# Mutating a minibinder against a PTS EIIA type-4 domain-containing protein

The target was a PTS EIIA type-4 domain-containing protein from Lachnospiraceae.

Target sequence: MTGIIVTGHGTFPEGILSAVSLVAGKPDNTEAVNFEMGQSSEDLKDSMAKAMESLEGDEILILADLVGGTPFNTAAALRKARTDKRIKVIAGVNMAAMVEAVFSRPMYGLDELAVALLAAGREGLRDLDALDSEEEAPEFEDGL

Starting binder: SDKEIVKAFREALSKISEFVSDDYAYNALLHLRRHAKSYEEFKKIAKELIKQFAKNKGVPLTDEEIDEYAEEMFREYREVRKREKQ

This is the structural model for those sequences.
């Protein structure tokens, strides 16, 4: 089962995992790595490497808050350095992406999981005004 | 309505563990709706959701029990859909 690291500024990682636990259940093989005031990028690298070692398996999904921030860049550097792991780094995560990752993880390998959570994350940023036009659920093959 | 399906899912899951949130049941519905376009897909996904749910609650289930709960979820989902198509 793919290991997950959530990383980002402040307590975003702990906060988003707290919310996920309420709506999708507490995820196994998942670690939060905060980047808080007073930490250097070297401190963050050490924390992220420690989290990676605590995860089971060789497939790891690193989910960051923002493209180009220190957590994202640290994850990219660790991916390059850890040739013994298969690592995907995805940024801009939200609750929709997290719920998709948790629910789909048992059935998907790393690459499929990344595709699914990207789609869910993009679709999950919604305007209330657009919701009143939602008239059709996807149909089964039998038209129901 | 989605509310009817959420209620049915919550009631089915409550047989495994008595504390099931509406939010969990709703997100399970959304996930099934996103991914399942056939009975086979629905059953496969529902069985995995039930396995995860039971594990989170510390409740061991047999493969037969998992299949029965997934079938119940499918039946309830389809019955509501049939009524709404009128």
């Amino acid at each position: 089962m793919t290991g997950i690291i959530v990383t980002g500024h402040g307590t975003f990682p702990e906060g988003i995992l707290s919310a996920v636990s309420l709506v999708a259940g507490k995820p196994d093989n998942t670690e939060a790595v905060n980047f808080e005031m007073g930490q250097s990028s070297e401190d963050l690298k050490d924390s992220m490497a420690k989290a990676m070692e605590s995860l089971e398996g060789d497939e790891i999904l690193i989910l960051a808050d923002l493209v180009g921030g220190t957590p994202f860049n640290t994850a990219a550097a660790l991916r390059k350095a850890r040739t013994d792991k298969r690592i995907k780094v995805i940024a801009g995560v939200n609750m929709a992406a997290m719920v998709e990752a948790v629910f789909s993880r048992p059935m998907y390998g790393l690459d499929e999981l990344a595709v699914a959570l990207l789609a869910a994350g993009r679709e999950g940023l919604r305007d209330l005004d657009a919701l009143d036009s939602e008239e059709e659920a996807p149909e089964f093959e039998d038209g129901l | 309505s989605d509310k009817e399906i959420v209620k049915a899912f919550r009631e089915a899951l409550s047989k495994i563990s008595e504390f099931v949130s509406d939010d969990y049941a709703y997100n399970a519905l959304l996930h099934l709706r996103r991914h399942a376009k056939s009975y086979e897909e629905f059953k496969k996904i529902a069985k995995e959701l039930i396995k995860q749910f039971a594990k989170n609650k510390g409740v061991p289930l047999t493969d037969e029990e998992i299949d029965e709960y997934a079938e119940e979820m499918f039946r309830e989902y389809r019955e509501v859909r049939k009524r709404e198509k009128q």

Every structure and binding effect described here was predicted by computation, and none was measured.

## Trial 1

We begin with H31I+S38Y+R78Y, which was expected to be a much weaker binder than the starting design. On binder helix 2, H31 had rested against the target's F103 and S104, while loop residue S38 only grazed the target. On helix 4, R78 had formed a salt bridge with target D142, which tyrosine cannot do. The variant could not be placed reliably on the target, so its contacts were unknown.

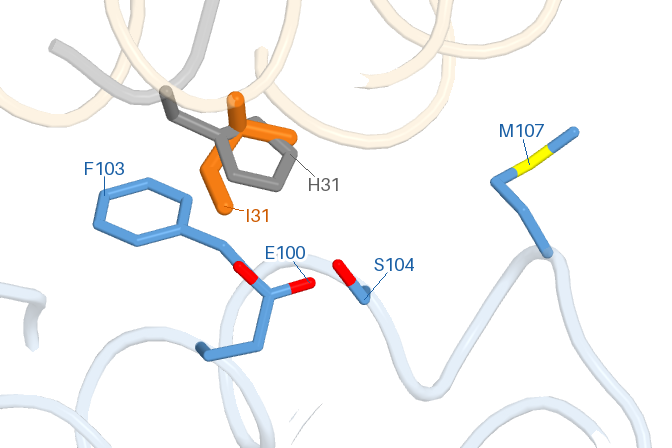
H31I near target E100, F103, S104 and M107, with the old side chain in gray, the new one in orange and target residues in blue. Dashes in these pictures mark polar contacts in a single prediction; the text counts only contacts that most of the models share.

## Trial 2

H31T+R33F+E40T was also expected to bind far more weakly than the start. Threonine shortened the side chain facing target F103 and S104, and phenylalanine replaced a flexible helix 2 arginine that had lain along target A137 and P138. Binder E40, on helix 3, had no lasting contact. The helix 2 mutations therefore seemed the likelier causes, though no dependable complex emerged to check this.

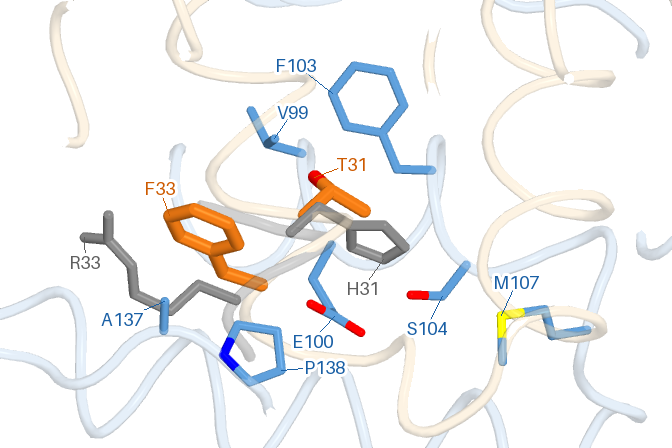
H31T+R33F, shown with target F103, S104, A137 and P138.

## Trial 3

Next came H35S+Q52P+R78F, and a much weaker binder was expected. Binder H35 had hydrogen-bonded to target E100, and Q52 to the backbone of target F103. Proline lacks glutamine's side-chain amide and may have distorted helix 3, while phenylalanine removed the charge facing target D142. With the variant's placement uncertain, these effects could not be separated.

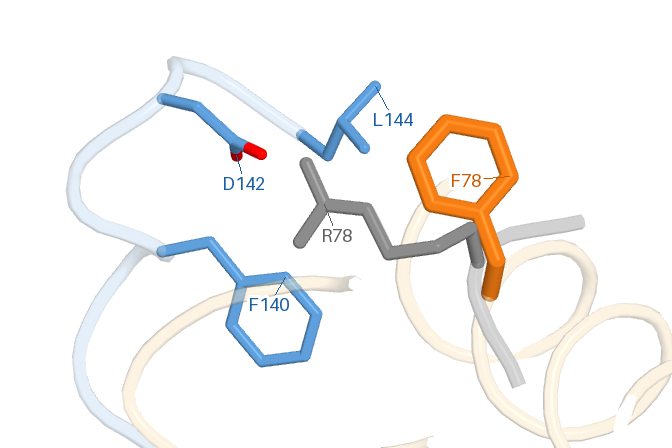
R78F beside target F140, D142 and L144.

## Trial 4

For A28P+K37R+E48P+K82I, the expectation was far weaker binding. In the start, binder A28 had brushed target F103, K37 had shared a backbone hydrogen bond with target E141, and E48 and K82 had touched target M107 and L144, respectively. No trustworthy arrangement was found for the variant. Proline cannot donate the backbone hydrogen bond a helix needs, so damage to helices 2 and 3 was plausible.

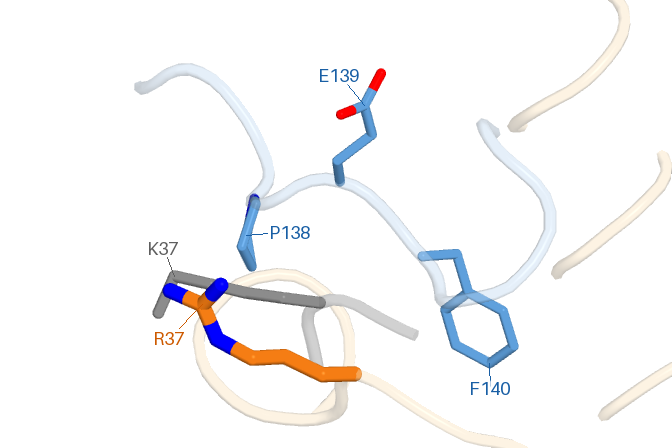
K37R with target P138, E139 and F140.

## Trial 5

Y24I+K37L+K55R+R78F was expected to be a weaker binder than the start. The binder gave up the Y24 ring that had met target A24 and F103, along with positive charges at loop position 37 and at position 78. Arginine at 55 could in principle have kept the salt bridge to target D28, but the modelled complex was too uncertain to tell.

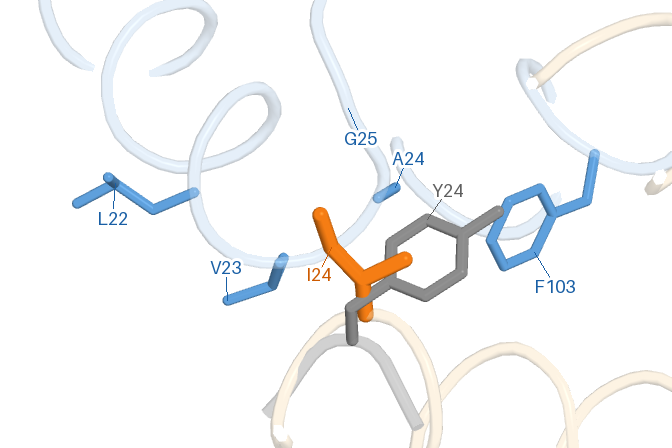
Y24I among target L22, V23, A24, G25 and F103.

## Trial 6

The mutations E40D+I45L+R78K gave a design expected to bind more weakly. Each preserved its side chain's chemical class, yet the variant had no well-defined position on the target. Binder I45 had leaned on target M107, and R78 had lain against target F140 and L144 while pairing with D142. Shape and reach may have mattered at these sites, beyond charge or hydrophobicity alone.

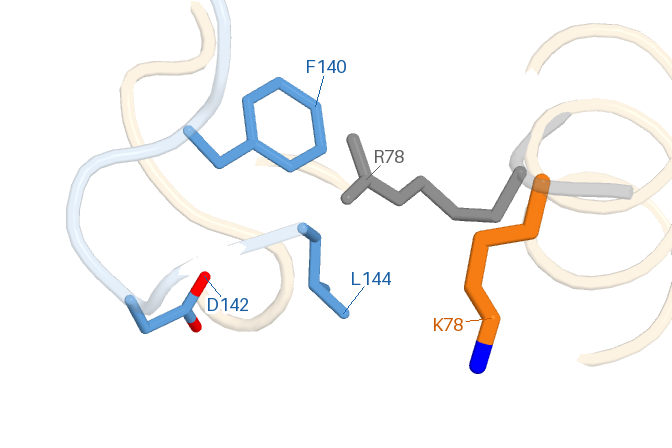
R78K and the target's F140, D142 and L144.

## Trial 7

With H35R+K37W+R78N, a far weaker binder was expected. A longer arginine replaced the histidine bonded to target E100, a bulky tryptophan entered the loop beside target E141, and a short, neutral asparagine replaced the partner of target D142. Any of these could have spoiled the fit, and no reliable structure was available to distinguish them.

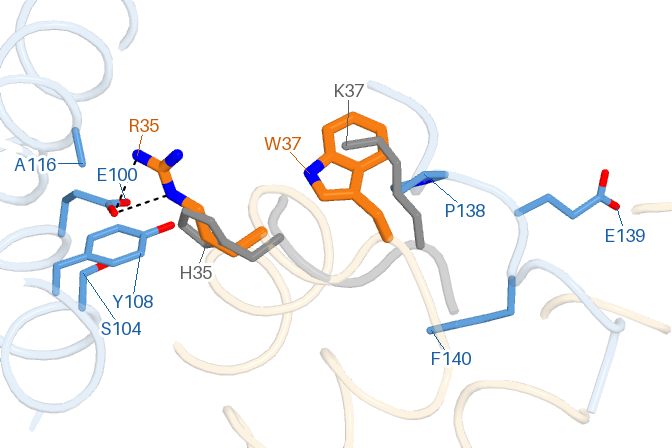
H35R+K37W, with target residues including E100, S104, P138 and F140.

## Trial 8

A28D+E40V+R81I was expected to be much weaker, leaving the start as the running best. Aspartate put a charge near the ring of target F103, and isoleucine could not reproduce the hydrogen bond from binder R81's side chain to the backbone of target L144. Both were only possible explanations, since the variant's binding mode was unresolved.

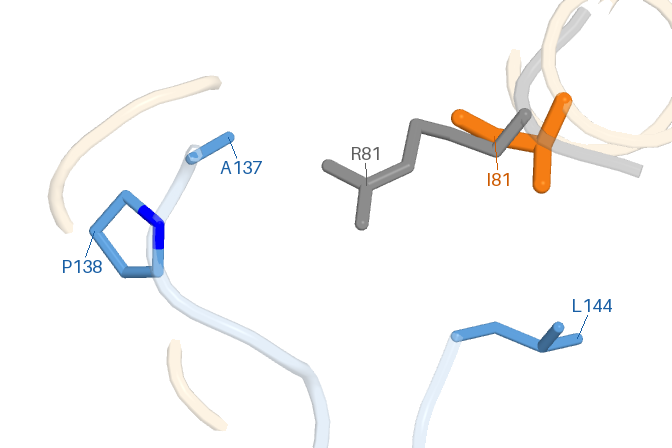
R81I, with the variant laid onto the earlier design's pose, near target A137, P138 and L144.

## Trial 9

Y24F+A28M+E48S was expected to be a stronger binder, and it became the running best. Without its hydroxyl, the ring at binder position 24 shifted from target A24 and F103 to V23 and A24, a nonpolar patch that plausibly suited phenylalanine. Binder M28 still only skimmed target F103, and S48 kept the contact with target M107. Elsewhere, binder R78 lost touch with target F140. These modest changes did not clearly explain the gain, and all three mutations were carried forward.

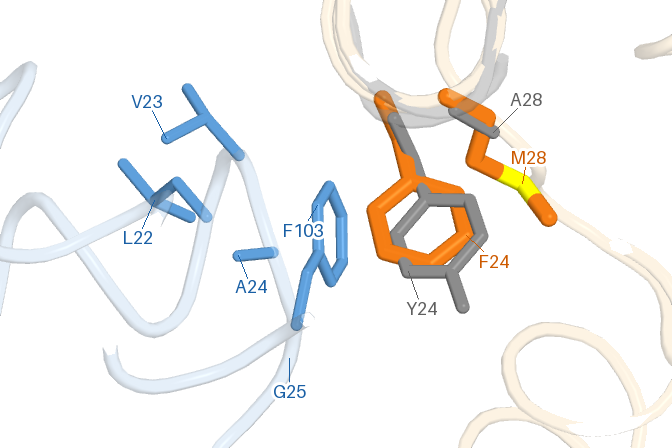
Y24F+A28M beside target V23, A24, G25 and F103.

## Trial 10

On that background, M28R+Q52M+N56Q+F74W was expected to bind more strongly and took over as the running best. Binder R28 lay against target F103 and hydrogen-bonded to the backbone of V23 and A24. Arginine suits such a site because it combines a long nonpolar stem with a tip that donates hydrogen bonds.

On helix 3, M52 traded a hydrogen bond for nonpolar contact across target V102, F103 and P106, and the longer Q56 added a bond to the backbone of target A24. Binder W74 stayed against target F140, and binder N27 gained contact with target V23. No single mutation could be given the credit.

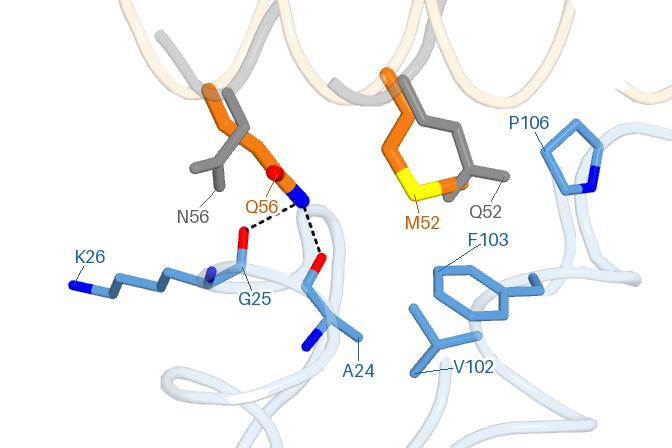
Q52M+N56Q with target A24, G25, K26, V102, F103 and P106.

## Trial 11

H31Y+R33N+K37R was expected to be a far weaker binder than the running best. Tyrosine enlarged the ring facing target F103 and S104, asparagine shortened the side chain running along target A137 and P138, and arginine kept the loop's positive charge. The variant could not be positioned with any certainty, so this trial alone did not identify the cause.

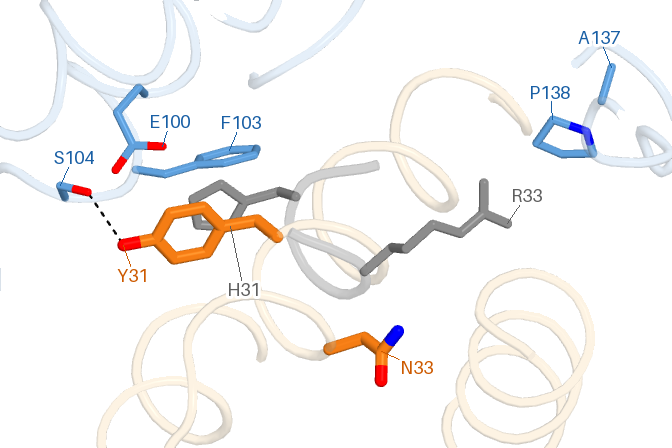
H31Y+R33N near target E100, F103, S104, A137 and P138.

## Trial 12

From F24Q+H31Y+K37R came a design expected to be a stronger binder, the new running best. Binder Y31 spanned target E100, F103, S104 and M107 and hydrogen-bonded to S104, consistent with a larger ring bearing a polar tip. Q24 retained only target V23, and R37 rested on target P138, losing the backbone bond to E141. Binder K44 and R81 also lost their respective links to target M107 and P138.

Trial 11 had shared H31Y+K37R, so that pair was not harmful in every setting. The contrast pointed to a cost from R33N, a benefit from F24Q, or both.

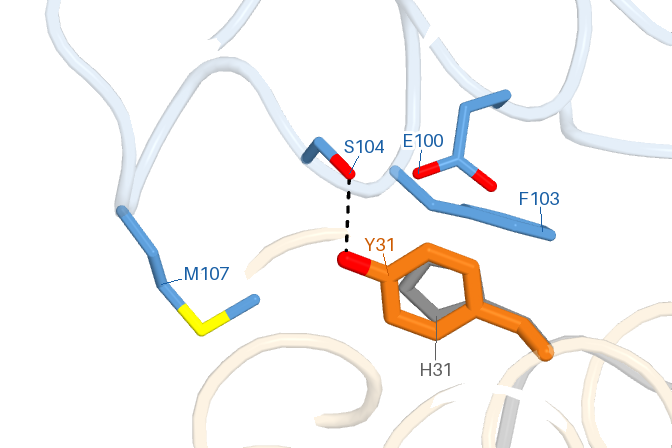
H31Y among target E100, F103, S104 and M107.

## Trial 13

A weaker binder was expected from S21T+N27F+S48R. Binder R48 reached target P106 and the backbone of F103 while keeping M107, and F27 settled against target V23, though T21 lost a faint contact with target L22. Meanwhile, binder Q24 came away from target V23, and both Y31 and I45 came away from target M107. The larger side chains may have won their contacts by displacing useful neighbours.

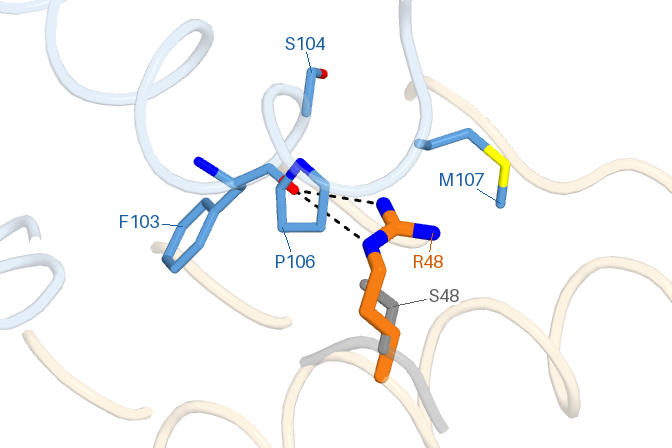
S48R alongside target F103, S104, P106 and M107.

## Trial 14

R28E+Y31H+R34K+R37I was expected to bind much more weakly. Glutamate could not donate binder R28's hydrogen bonds to the target backbone, and histidine gave up Y31's reach. Lysine kept the charge of R34 but lacked the forked tip that had bridged target E100 and E123, while isoleucine altered the loop at target P138. Without a credible complex, the share of each remained unknown.

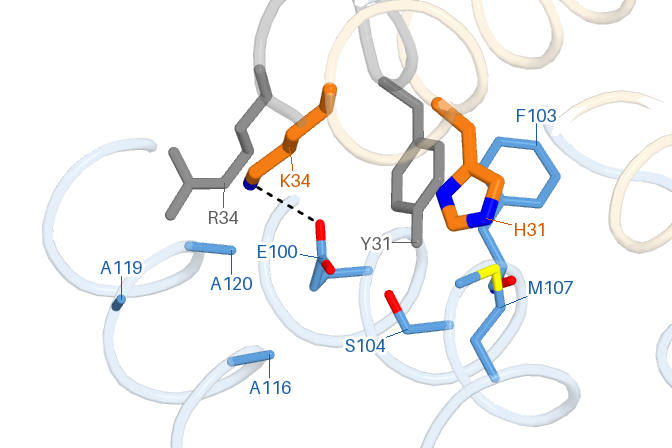
Y31H+R34K, with target residues including E100, F103, S104 and A120.

## Trial 15

Q24R+R28F+K44R yielded what was expected to be a weaker binder. Binder F28 kept contact with target F103 but lost the backbone bonds to V23 and A24. R24 touched both of those target residues and restored a bond to A24, R44 grazed target M107, and N27 gained contact with target F103. These additions apparently did not compensate, suggesting that arginine served better at position 28 than at 24.

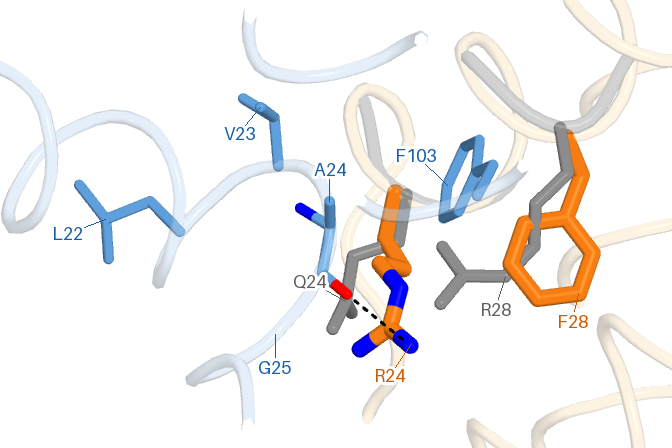
Q24R+R28F near target V23, A24, G25 and F103.

## Trial 16

For R28K+R34I+K55Y+K85R, far weaker binding was expected. The binder lost the charges that had paired R34 with target E100 and E123, and K55 with target D28. Lysine at 28 offered fewer hydrogen-bond donors, while position 85, which had paired with target E139, stayed positive. Poorer charge matching was a reasonable inference, although the variant's placement was too doubtful to confirm it.

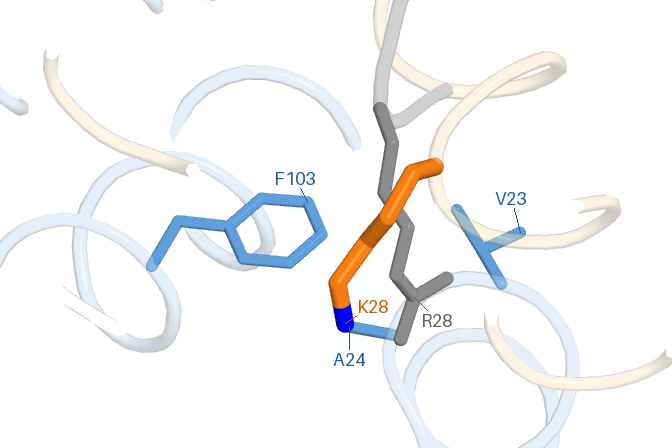
R28K with target V23, A24 and F103.

## Trial 17

R37K+S38R+Q56I was expected to be a weaker binder than the running best. Neither K37 nor R38 in the binder's loop held a steady contact. I56 still touched target G25, but its nonpolar side chain could not bond to the backbone of target A24. Binder R28 also lost its bond to target V23, so both the loop and this polar patch may have contributed.

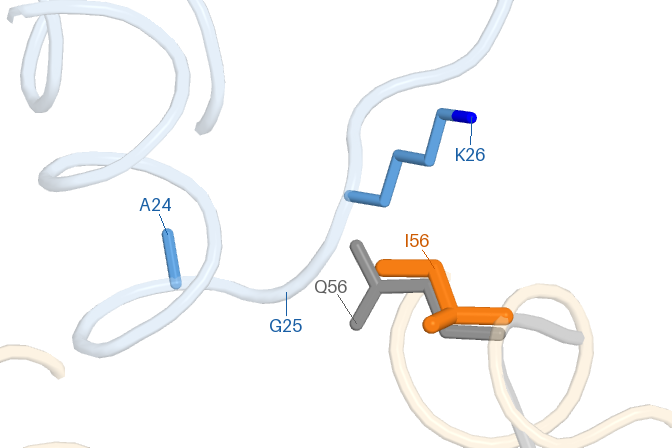
Q56I beside target A24, G25 and K26.

## What this target wants from a binder

The overall best was the design from trial 12, expected to be a much stronger binder than the start, with a confidently modelled interface. Relative to the start, it carried Y24Q+A28R+H31Y+K37R+E48S+Q52M+N56Q+F74W.

Final binder: SDKEIVKAFREALSKISEFVSDDQAYNRLLYLRRHARSYEEFKKIAKSLIKMFAKQKGVPLTDEEIDEYAEEMWREYREVRKREKQ

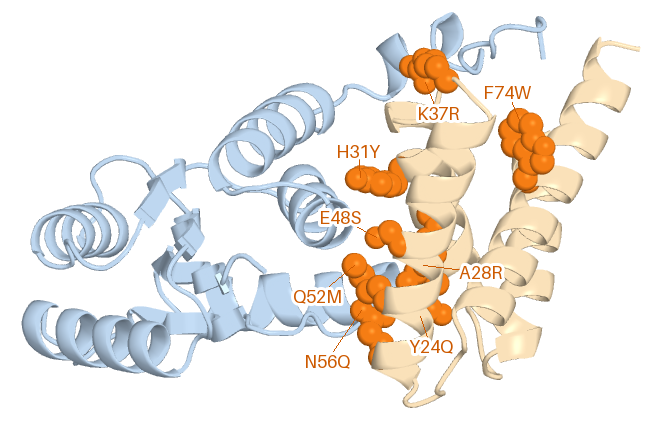
The whole final complex, with the target in pale blue, the binder in pale orange and side chains that differ from the start as orange spheres.

The predictions favored aromatic and nonpolar cover around target F103 and M107, supplied by binder Y31, I45, L49 and M52, with a small serine at 48. Beside that patch, they favored long hydrogen-bond donors, R28 and Q56, for the target backbone around V23 and A24. Toward the target's C terminus, the favored design laid R33 and R37 against target P138, the rings of F42, W74 and Y77 around target F140, and R78, K82 and K85 against target L144.

It also matched the target's acidic residues: binder R34 with E100 and E123, K55 with D28, R78 with D142, and K85 with E139, while binder H35 hydrogen-bonded to target E100.

The predictions went against variants that put proline in a helix, replaced binder R33, R34, H35 or R78, made position 28 acidic or position 56 nonpolar, or enlarged positions 27 and 48 together. Because every trial combined mutations, these preferences were firmer for the combinations than for any single residue.